# Mutations in an antibody Fv designed against Endonuclease V

Target, Endonuclease V: MTRINLVDPTELSRQHLVAEYRELPRIFALVRAAQSKGLRPSDLKAPTAYVLGRGHMLFFYDKCMFLLRRQQSLIREMRSRGYNPNFAYPNDLITGLDQHWLGDYEPTDAALAINRARIKERTK

Starting design (heavy chain H: and light chain L:, each numbered sequentially): VH: EVKLEESGGGLVQPGGSMKLSCVASGFTSILYGFNWVRQSPEKGLEWVAEIENGITDDVTYYAESVKGRFTISSDKSKRSVYLQMNNLRAEDTGIYFCSLLLDSGEYWGQGTLVTVSS VL: QAVVTQESALTTSPGETVTLTCRSSTGLDTELNAANWVQEKPDHLFTGLIGGTSKRAPGVPARFSGSLIGDKAALTITGAQTDDEAIYFCALWHSNVRVFGGGTKLTVL

Folding the sequences together gives this model.
Amino acid sequence: MTRINLVDPTELSRQHLVAEYRELPRIFALVRAAQSKGLRPSDLKAPTAYVLGRGHMLFFYDKCMFLLRRQQSLIREMRSRGYNPNFAYPNDLITGLDQHWLGDYEPTDAALAINRARIKERTK
Amino acid sequence: EVKLEESGGGLVQPGGSMKLSCVASGFTSILYGFNWVRQSPEKGLEWVAEIENGITDDVTYYAESVKGRFTISSDKSKRSVYLQMNNLRAEDTGIYFCSLLLDSGEYWGQGTLVTVSS
Amino acid sequence: QAVVTQESALTTSPGETVTLTCRSSTGLDTELNAANWVQEKPDHLFTGLIGGTSKRAPGVPARFSGSLIGDKAALTITGAQTDDEAIYFCALWHSNVRVFGGGTKLTVL
């Protein structure tokens, strides 16, 4: 199962880069499903920090501006490597989302260390 | 109803400089690319440059034929894009179009003529 | 660098289905090699038709569709109209540059 990375996309292999590009938009569909049920971030039992296991996706539900920024960074790295992704300007990912989902996020050093260790473990 | 309007074209001597402007309206997107594209009888339609609006930072891209001579820039508050052209050559002659690239579509202005001739 | 090749000219009749193609010298891959289609009418009137290989721009008639057919991007006009007579360009992104094809002149008789 593909995880959302925190490191600069330049650190990613082709496989990890493309996998995250494809997977990241699915979180917006999950957030829309929660919104359509009338849920708010306070109704979720999301982790308070970046985790690789249970709650990985829930951690990001209220960080959709971070996710949009991340998706743009993935697209930019793909373009620099000679790819041309179909959805290069993904404005529609946030269309119709309530403001309380549109938070940002700045990864901590601890979160980055967790992510880098995972990436290194899976690169071999 | 996205609308783009170019300005700044004209006659210039080889080695000269010129700045093109483009103002865009009718969109609310926060991720987009402004492009300059030129058309000439000799080369047909030729992409020149893009400035991609980012949430954090903008990124610029250039055709190899204009790198080091042309600079694309933008003013987000004015929804405007610019093309500074230096050290112009005869082969830079053409009609220069501004375009706005979105996933929903690509929108074009009317073009502005640039003639590089003695 | 990449060369983008299109048919130089095609002729069709009103009501017919016609397909224009766009090939890259570096090859096309599924969603990793998106193609855009742009229409030019007199006097340099450019209209974006298709982005991301298959997404129609707002206001573009449903008779226009984009796809991948083998290693080519394709623009299909289902039920061509005389007003569809125009030059059609495809554009691809390669290695930090955008490349336009030479354009296809479509004649509708």

All structures and effects on binding are a model's predictions, presumably reasonable but never measured.

## Step 1: H:N53F, H:G54W and H:L101K

In CDR-H2, the H:N53 backbone hydrogen-bonded to target Q72, and H:G54 grazed Q72 and R76 (unprefixed residues are the target's). H:L101, in CDR-H3, packed on Y89. Replacing all three greatly reduced predicted binding.

H:F53 found no stable contact, H:W54 lay against Q72, I75 and R76, and H:K101 brought a positive charge near R79. Crowding and repulsion were both plausible, but could not be separated.

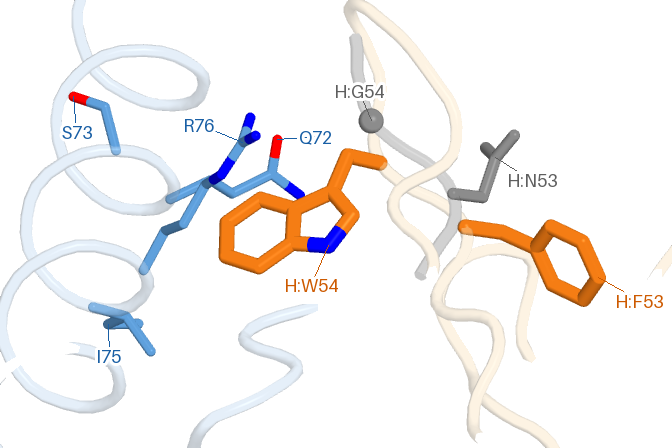
H:G54W and H:N53F beside Q72, I75 and R76, with old side chains gray, new ones orange and target residues blue. In every panel, a dashed line is a polar contact in that particular model; the text counts only contacts that most of the models share.

## Step 2: H:D103N

H:D103, in CDR-H3, rested on F87 and Y89 and hydrogen-bonded to the backbone of A88 and Y89. Its neutral counterpart left predicted binding unchanged, and the starting design was kept.

Asparagine still touched Y89 but bonded to D92 instead, suggesting that one polar contact compensated for the others.

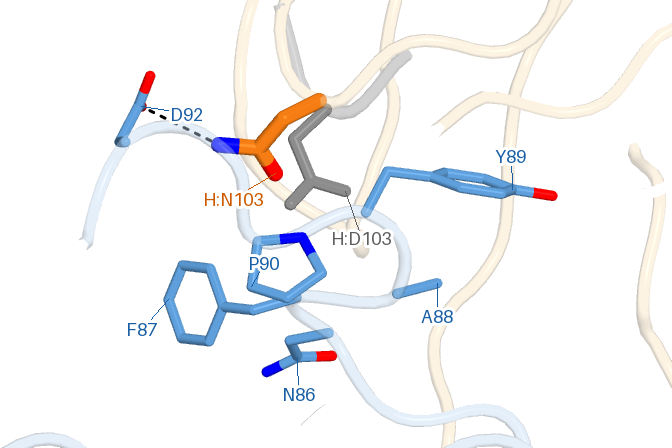
H:D103N with F87, A88, Y89 and D92.

## Step 3: H:L101W

Tryptophan replaced the leucine that packed on Y89. The variant was predicted to bind about as well as the starting design.

The larger ring also packed on Y89 and reached no new partner, so the extra surface apparently added little.

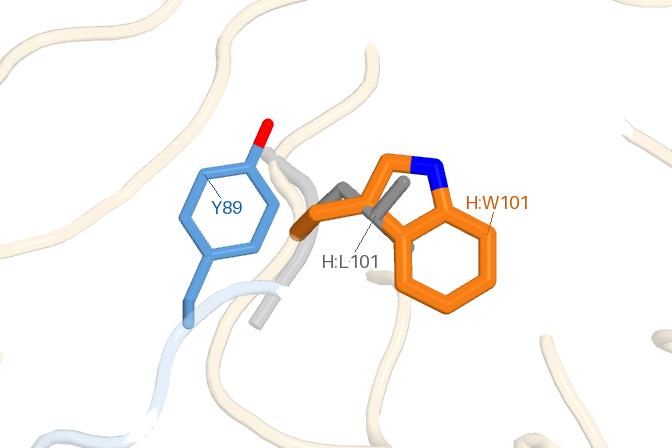
H:L101W beside Y89.

## Step 4: L:N33G

L:N33, in CDR-L1, made only glancing contact with N84. Removing its side chain had no appreciable effect on predicted binding.

Glycine brushed N84 and N86, while nearby contacts were exchanged and L:D29 gained a salt bridge to R14. The asparagine side chain seemed dispensable.

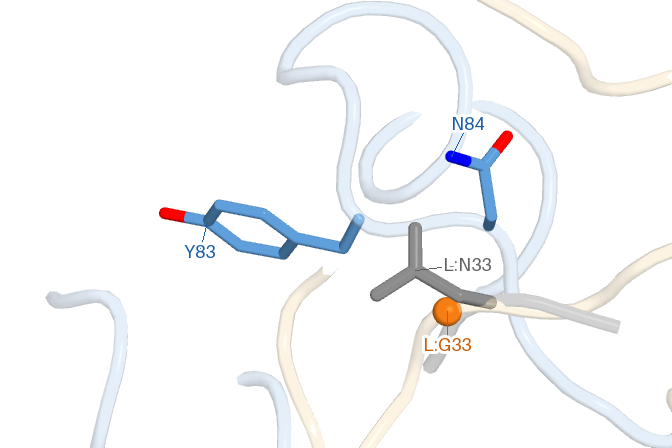
L:N33G near Y83 and N84.

## Step 5: H:G54M

This time H:G54, lying close to the helical residues Q72 and R76, was mutated alone. Predicted binding fell sharply.

Methionine packed on both, but the backbones of H:N53 and H:I55 lost their hydrogen bonds to Q72, and that of H:D57 lost its bond to R76. Glycine probably let CDR-H2 sit close to the helix, which would also fit the tryptophan result in step 1.

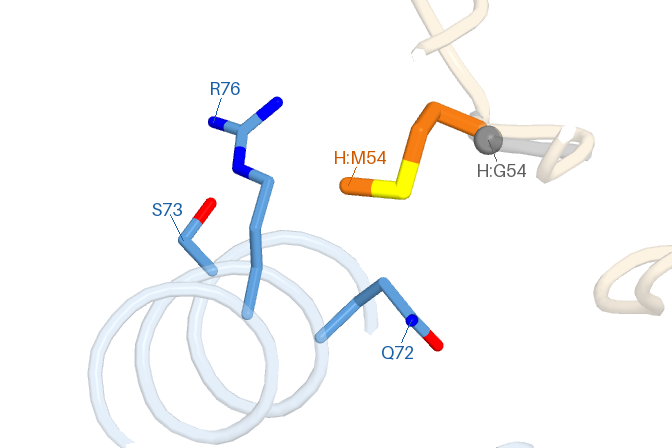
H:G54M with Q72, S73 and R76.

## Step 6: H:Y32H, L:N33S and L:N96Y

H:Y32, in CDR-H1, skimmed Y89, L:N33 skimmed N84, and L:N96, in CDR-L3, packed on S80. Together the mutations left predicted binding essentially unchanged.

All three new residues touched the target only lightly. L:W93 lost its hold on R79, while gains elsewhere, including a hydrogen bond from L:T53 to N86, may have offset this.

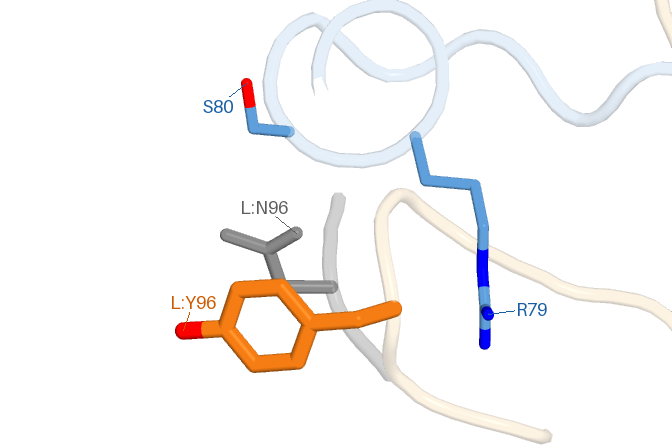
L:N96Y near R79 and S80.

## Step 7: L:L32A

L:L32, in CDR-L1, formed a backbone-to-backbone hydrogen bond with N84. With alanine here, predicted binding stayed level.

L:A32 merely grazed M78, N84 and P85, and the L:D29 salt bridge to R14 reappeared. The leucine side chain seemed to contribute little in this background.

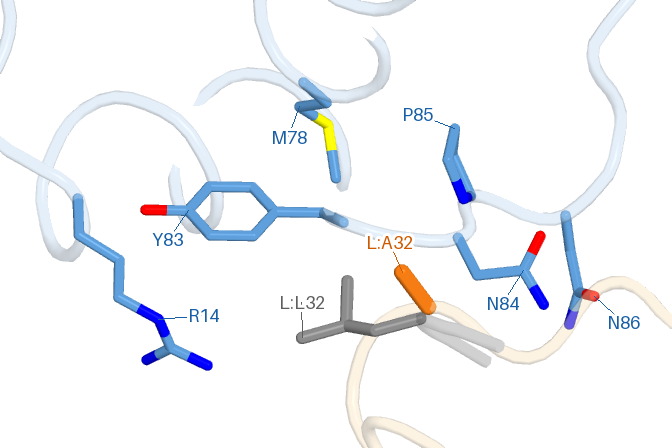
L:L32A with M78, N84 and P85.

## Step 8: H:D57G

H:D57, in CDR-H2, hydrogen-bonded to R76 through its backbone. The glycine variant was predicted to bind neither better nor worse, so the starting design remained the best design so far.

The bond survived, as a main-chain interaction can without a side chain, which probably explained the tolerance.

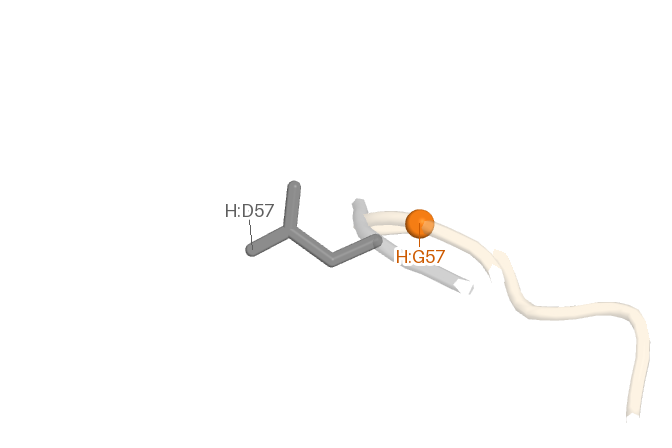
Close-up of H:D57G, with no target residue near enough to be drawn.

## Step 9: L:S95F

L:S95, in CDR-L3, made marginal contact with R79 and G82. Phenylalanine improved predicted binding, and this variant became the best design so far.

The ring packed on S80, R81 and G82, where a target helix gives way to a loop. Because glycine has no side chain, a flat ring can lie close to the backbone there. This packing apparently outweighed the loss of the L:W93 hydrogen bond to R79.

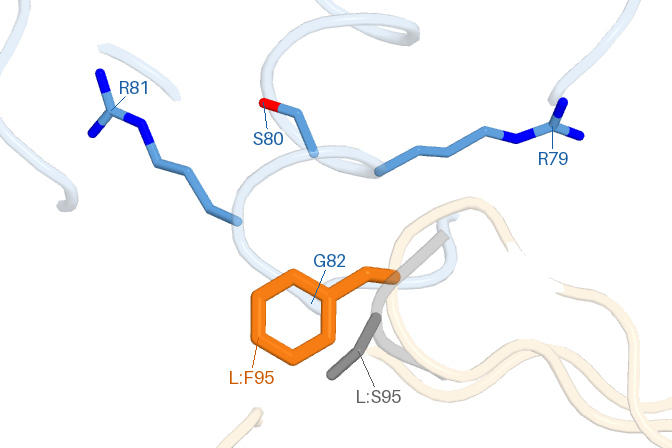
L:S95F with R79, S80, R81 and G82.

## Step 10: H:L102R, H:D103N and L:W93R

In the L:F95 design, H:L102 in CDR-H3 grazed Y89, H:D103 packed on it, and the backbone of L:W93 in CDR-L3 hydrogen-bonded to N84. The triple mutant was predicted to bind better, and all three mutations were carried forward.

H:R102 remained peripheral, while H:N103 packed on F87 and Y89 and bonded to the backbone of A88 and Y89. L:R93 packed on R79 and N84 despite sharing the charge of R79. L:K55 and L:H94 also gained hydrogen bonds to the backbone of N86 and G82, respectively. A firmer grip on this target loop was a likely cause, although the step isolated no single mutation.

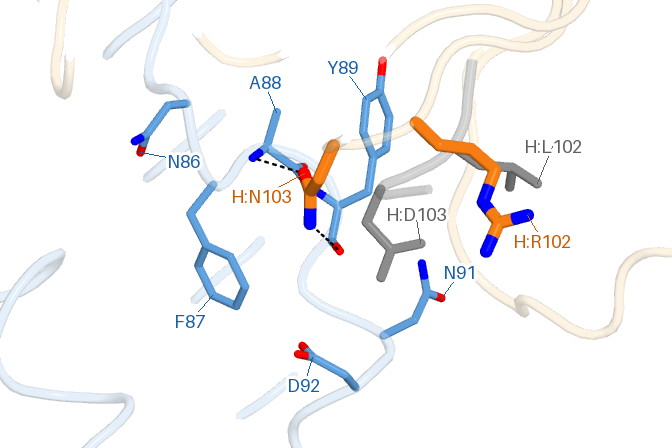
H:D103N and H:L102R near F87, A88, Y89 and D92.

## Step 11: H:E52D

H:E52, in CDR-H2, formed salt bridges with R76 and R79, bonded to R76 through its backbone and packed on Y89. Shortening it by one methylene improved predicted binding, giving a new best design so far.

Aspartate kept both links to R76 and added a hydrogen bond to Q72. It released R79, which was engaged instead by H:E50 and L:N96, while L:R93 bonded to Y89. The shorter acid seemed to allow a better distribution of polar partners along the helix.

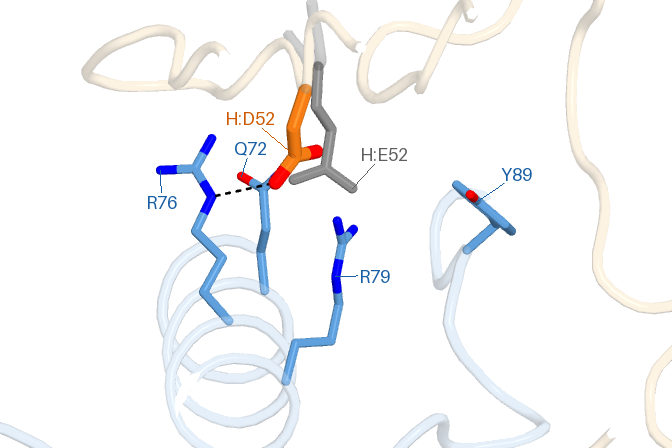
H:E52D with Q72, R76, R79 and Y89.

## Step 12: L:N96L

L:N96 now both packed on R79 and hydrogen-bonded to it. Leucine, similar in size but nonpolar, was predicted to bind much worse and was not kept.

It packed on R79 and S80 but could not make the hydrogen bond, and heavy-chain contacts with L68, R69 and Q72 were lost. The amide had probably become important only with step 11, which would fit the tolerance of tyrosine in step 6.

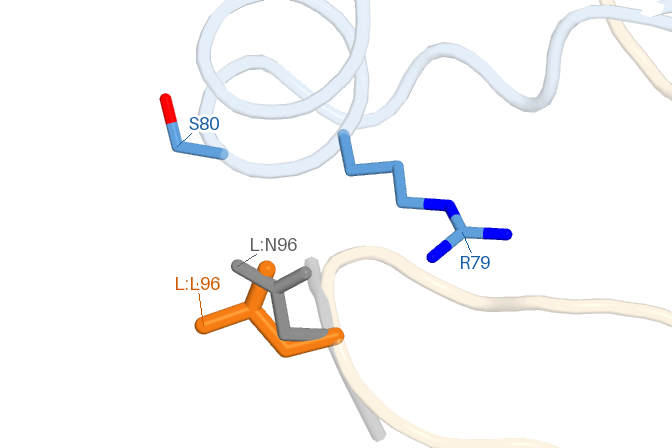
L:N96L beside R79 and S80.

## Step 13: L:R93W

This reversion removed the arginine that lay against R79 and N84 and hydrogen-bonded to Y89. Predicted binding was reduced, so L:R93 stayed.

Tryptophan packed only on N84, and the backbones of L:T30, L:E31 and L:A34 lost hydrogen bonds to N86 or N84, although other bonds formed. The contacts of arginine apparently outweighed any repulsion from R79, suggesting that it had contributed in step 10.

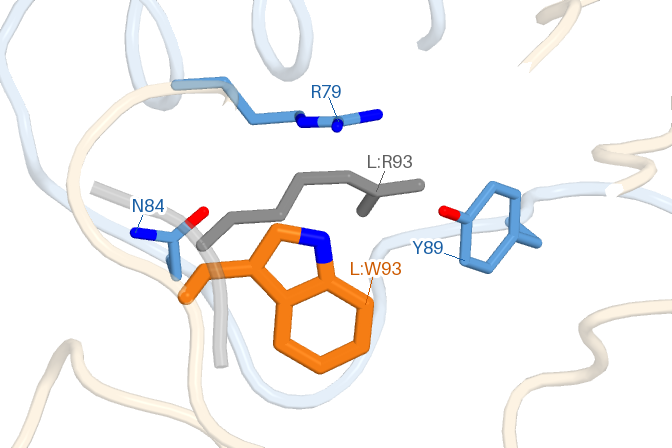
L:R93W with R79, N84 and Y89.

## Step 14: H:T56K, H:R102L and L:L32K

H:T56, in CDR-H2, brushed R69, and H:R102 brushed Y89. L:L32 now packed on V18 and Y83 besides bonding to the N84 backbone. The combination caused a large drop in predicted binding and was discarded.

H:K56 had no lasting contact, H:L102 stayed peripheral, and L:K32 only skimmed G82, Y83 and N84. CDR-L1 also lost its salt bridge to R22 and backbone bonds to N86. Lysine may have fitted the nonpolar site at V18 and Y83 poorly, but the other mutations could have shared responsibility.

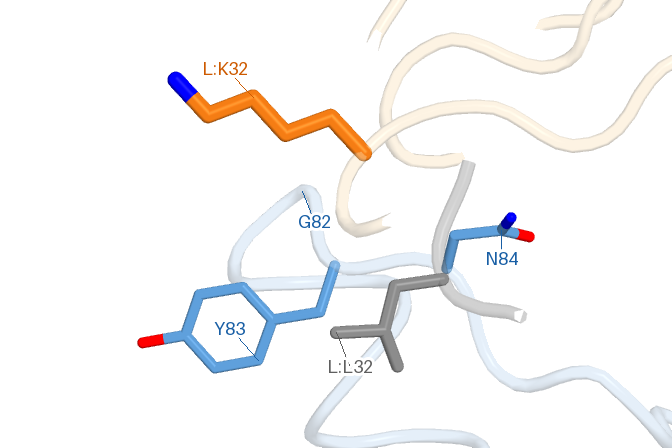
L:L32K near G82, Y83 and N84, with the old binder laid onto the new pose.

## Step 15: H:V59P

H:V59, in CDR-H2, packed on R76. Predicted binding was unchanged with proline, and valine was retained.

Proline made the same contact, suggesting that either compact nonpolar residue sufficed. A new salt bridge between H:D52 and R79 brought no evident benefit.

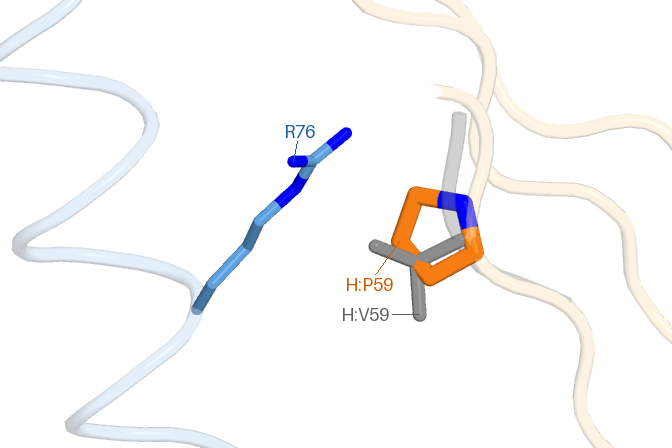
H:V59P beside R76.

## Step 16: L:F95I

Isoleucine replaced the ring that covered S80, R81 and G82. The result was a steep reduction in predicted binding, and the mutation was dropped.

L:I95 made only light contact with R79, S80 and G82, and the hydrogen bonds from L:H94 to G82 and L:K55 to N86 disappeared. Since serine had also done less well than phenylalanine, the ring's reach and flatness probably mattered more than hydrophobicity alone.

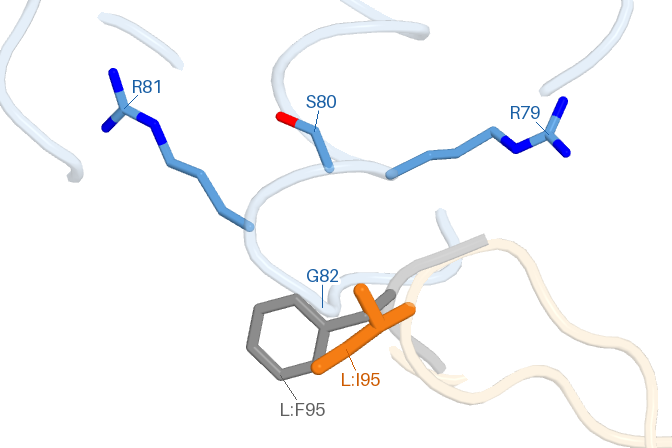
L:F95I with R79, S80, R81 and G82.

## Overall best design

The design from step 11 carried H:E52D, H:L102R, H:D103N, L:W93R and L:S95F. It was predicted to bind much better than the starting design, with a confidently modelled interface.

Final sequence: VH: EVKLEESGGGLVQPGGSMKLSCVASGFTSILYGFNWVRQSPEKGLEWVAEIDNGITDDVTYYAESVKGRFTISSDKSKRSVYLQMNNLRAEDTGIYFCSLLRNSGEYWGQGTLVTVSS VL: QAVVTQESALTTSPGETVTLTCRSSTGLDTELNAANWVQEKPDHLFTGLIGGTSKRAPGVPARFSGSLIGDKAALTITGAQTDDEAIYFCALRHFNVRVFGGGTKLTVL

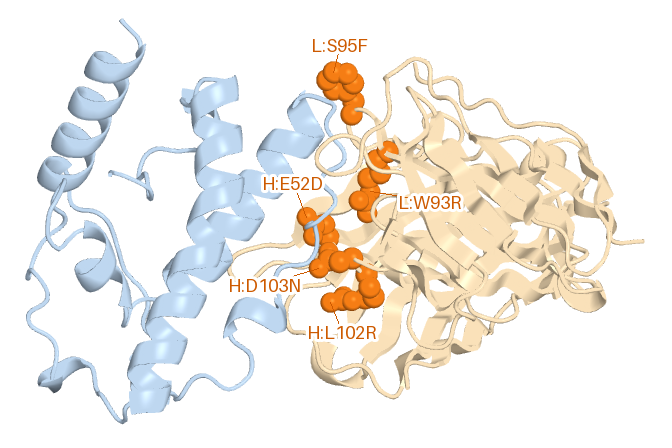
The final complex, with the target pale blue, the binder pale orange and side chains differing from the start as orange spheres.

## What the predictions favored

Along the helix bearing Q72, R76 and R79, the predictions favored acidic and polar partners: a short acid at H:52, with H:E50 and L:N96 engaging R79. Glycine at H:54 appeared to preserve the close approach of CDR-H2, while H:L31 and H:I55 supplied nonpolar packing around L68.

At the helix end and the following loop, they favored an aromatic ring at L:95 over S80 to G82, and arginine at L:93 reaching N84 and Y89. Backbone hydrogen bonds from CDR-L1 held N84 and N86, and H:N103 bonded to A88 and Y89.

The predictions argued against bulk at H:54, leucine at L:96, isoleucine at L:95 and a return to tryptophan at L:93. Lysines at H:56, H:101 and L:32 were also suspect on this arginine-rich surface, although each was tested only alongside other mutations.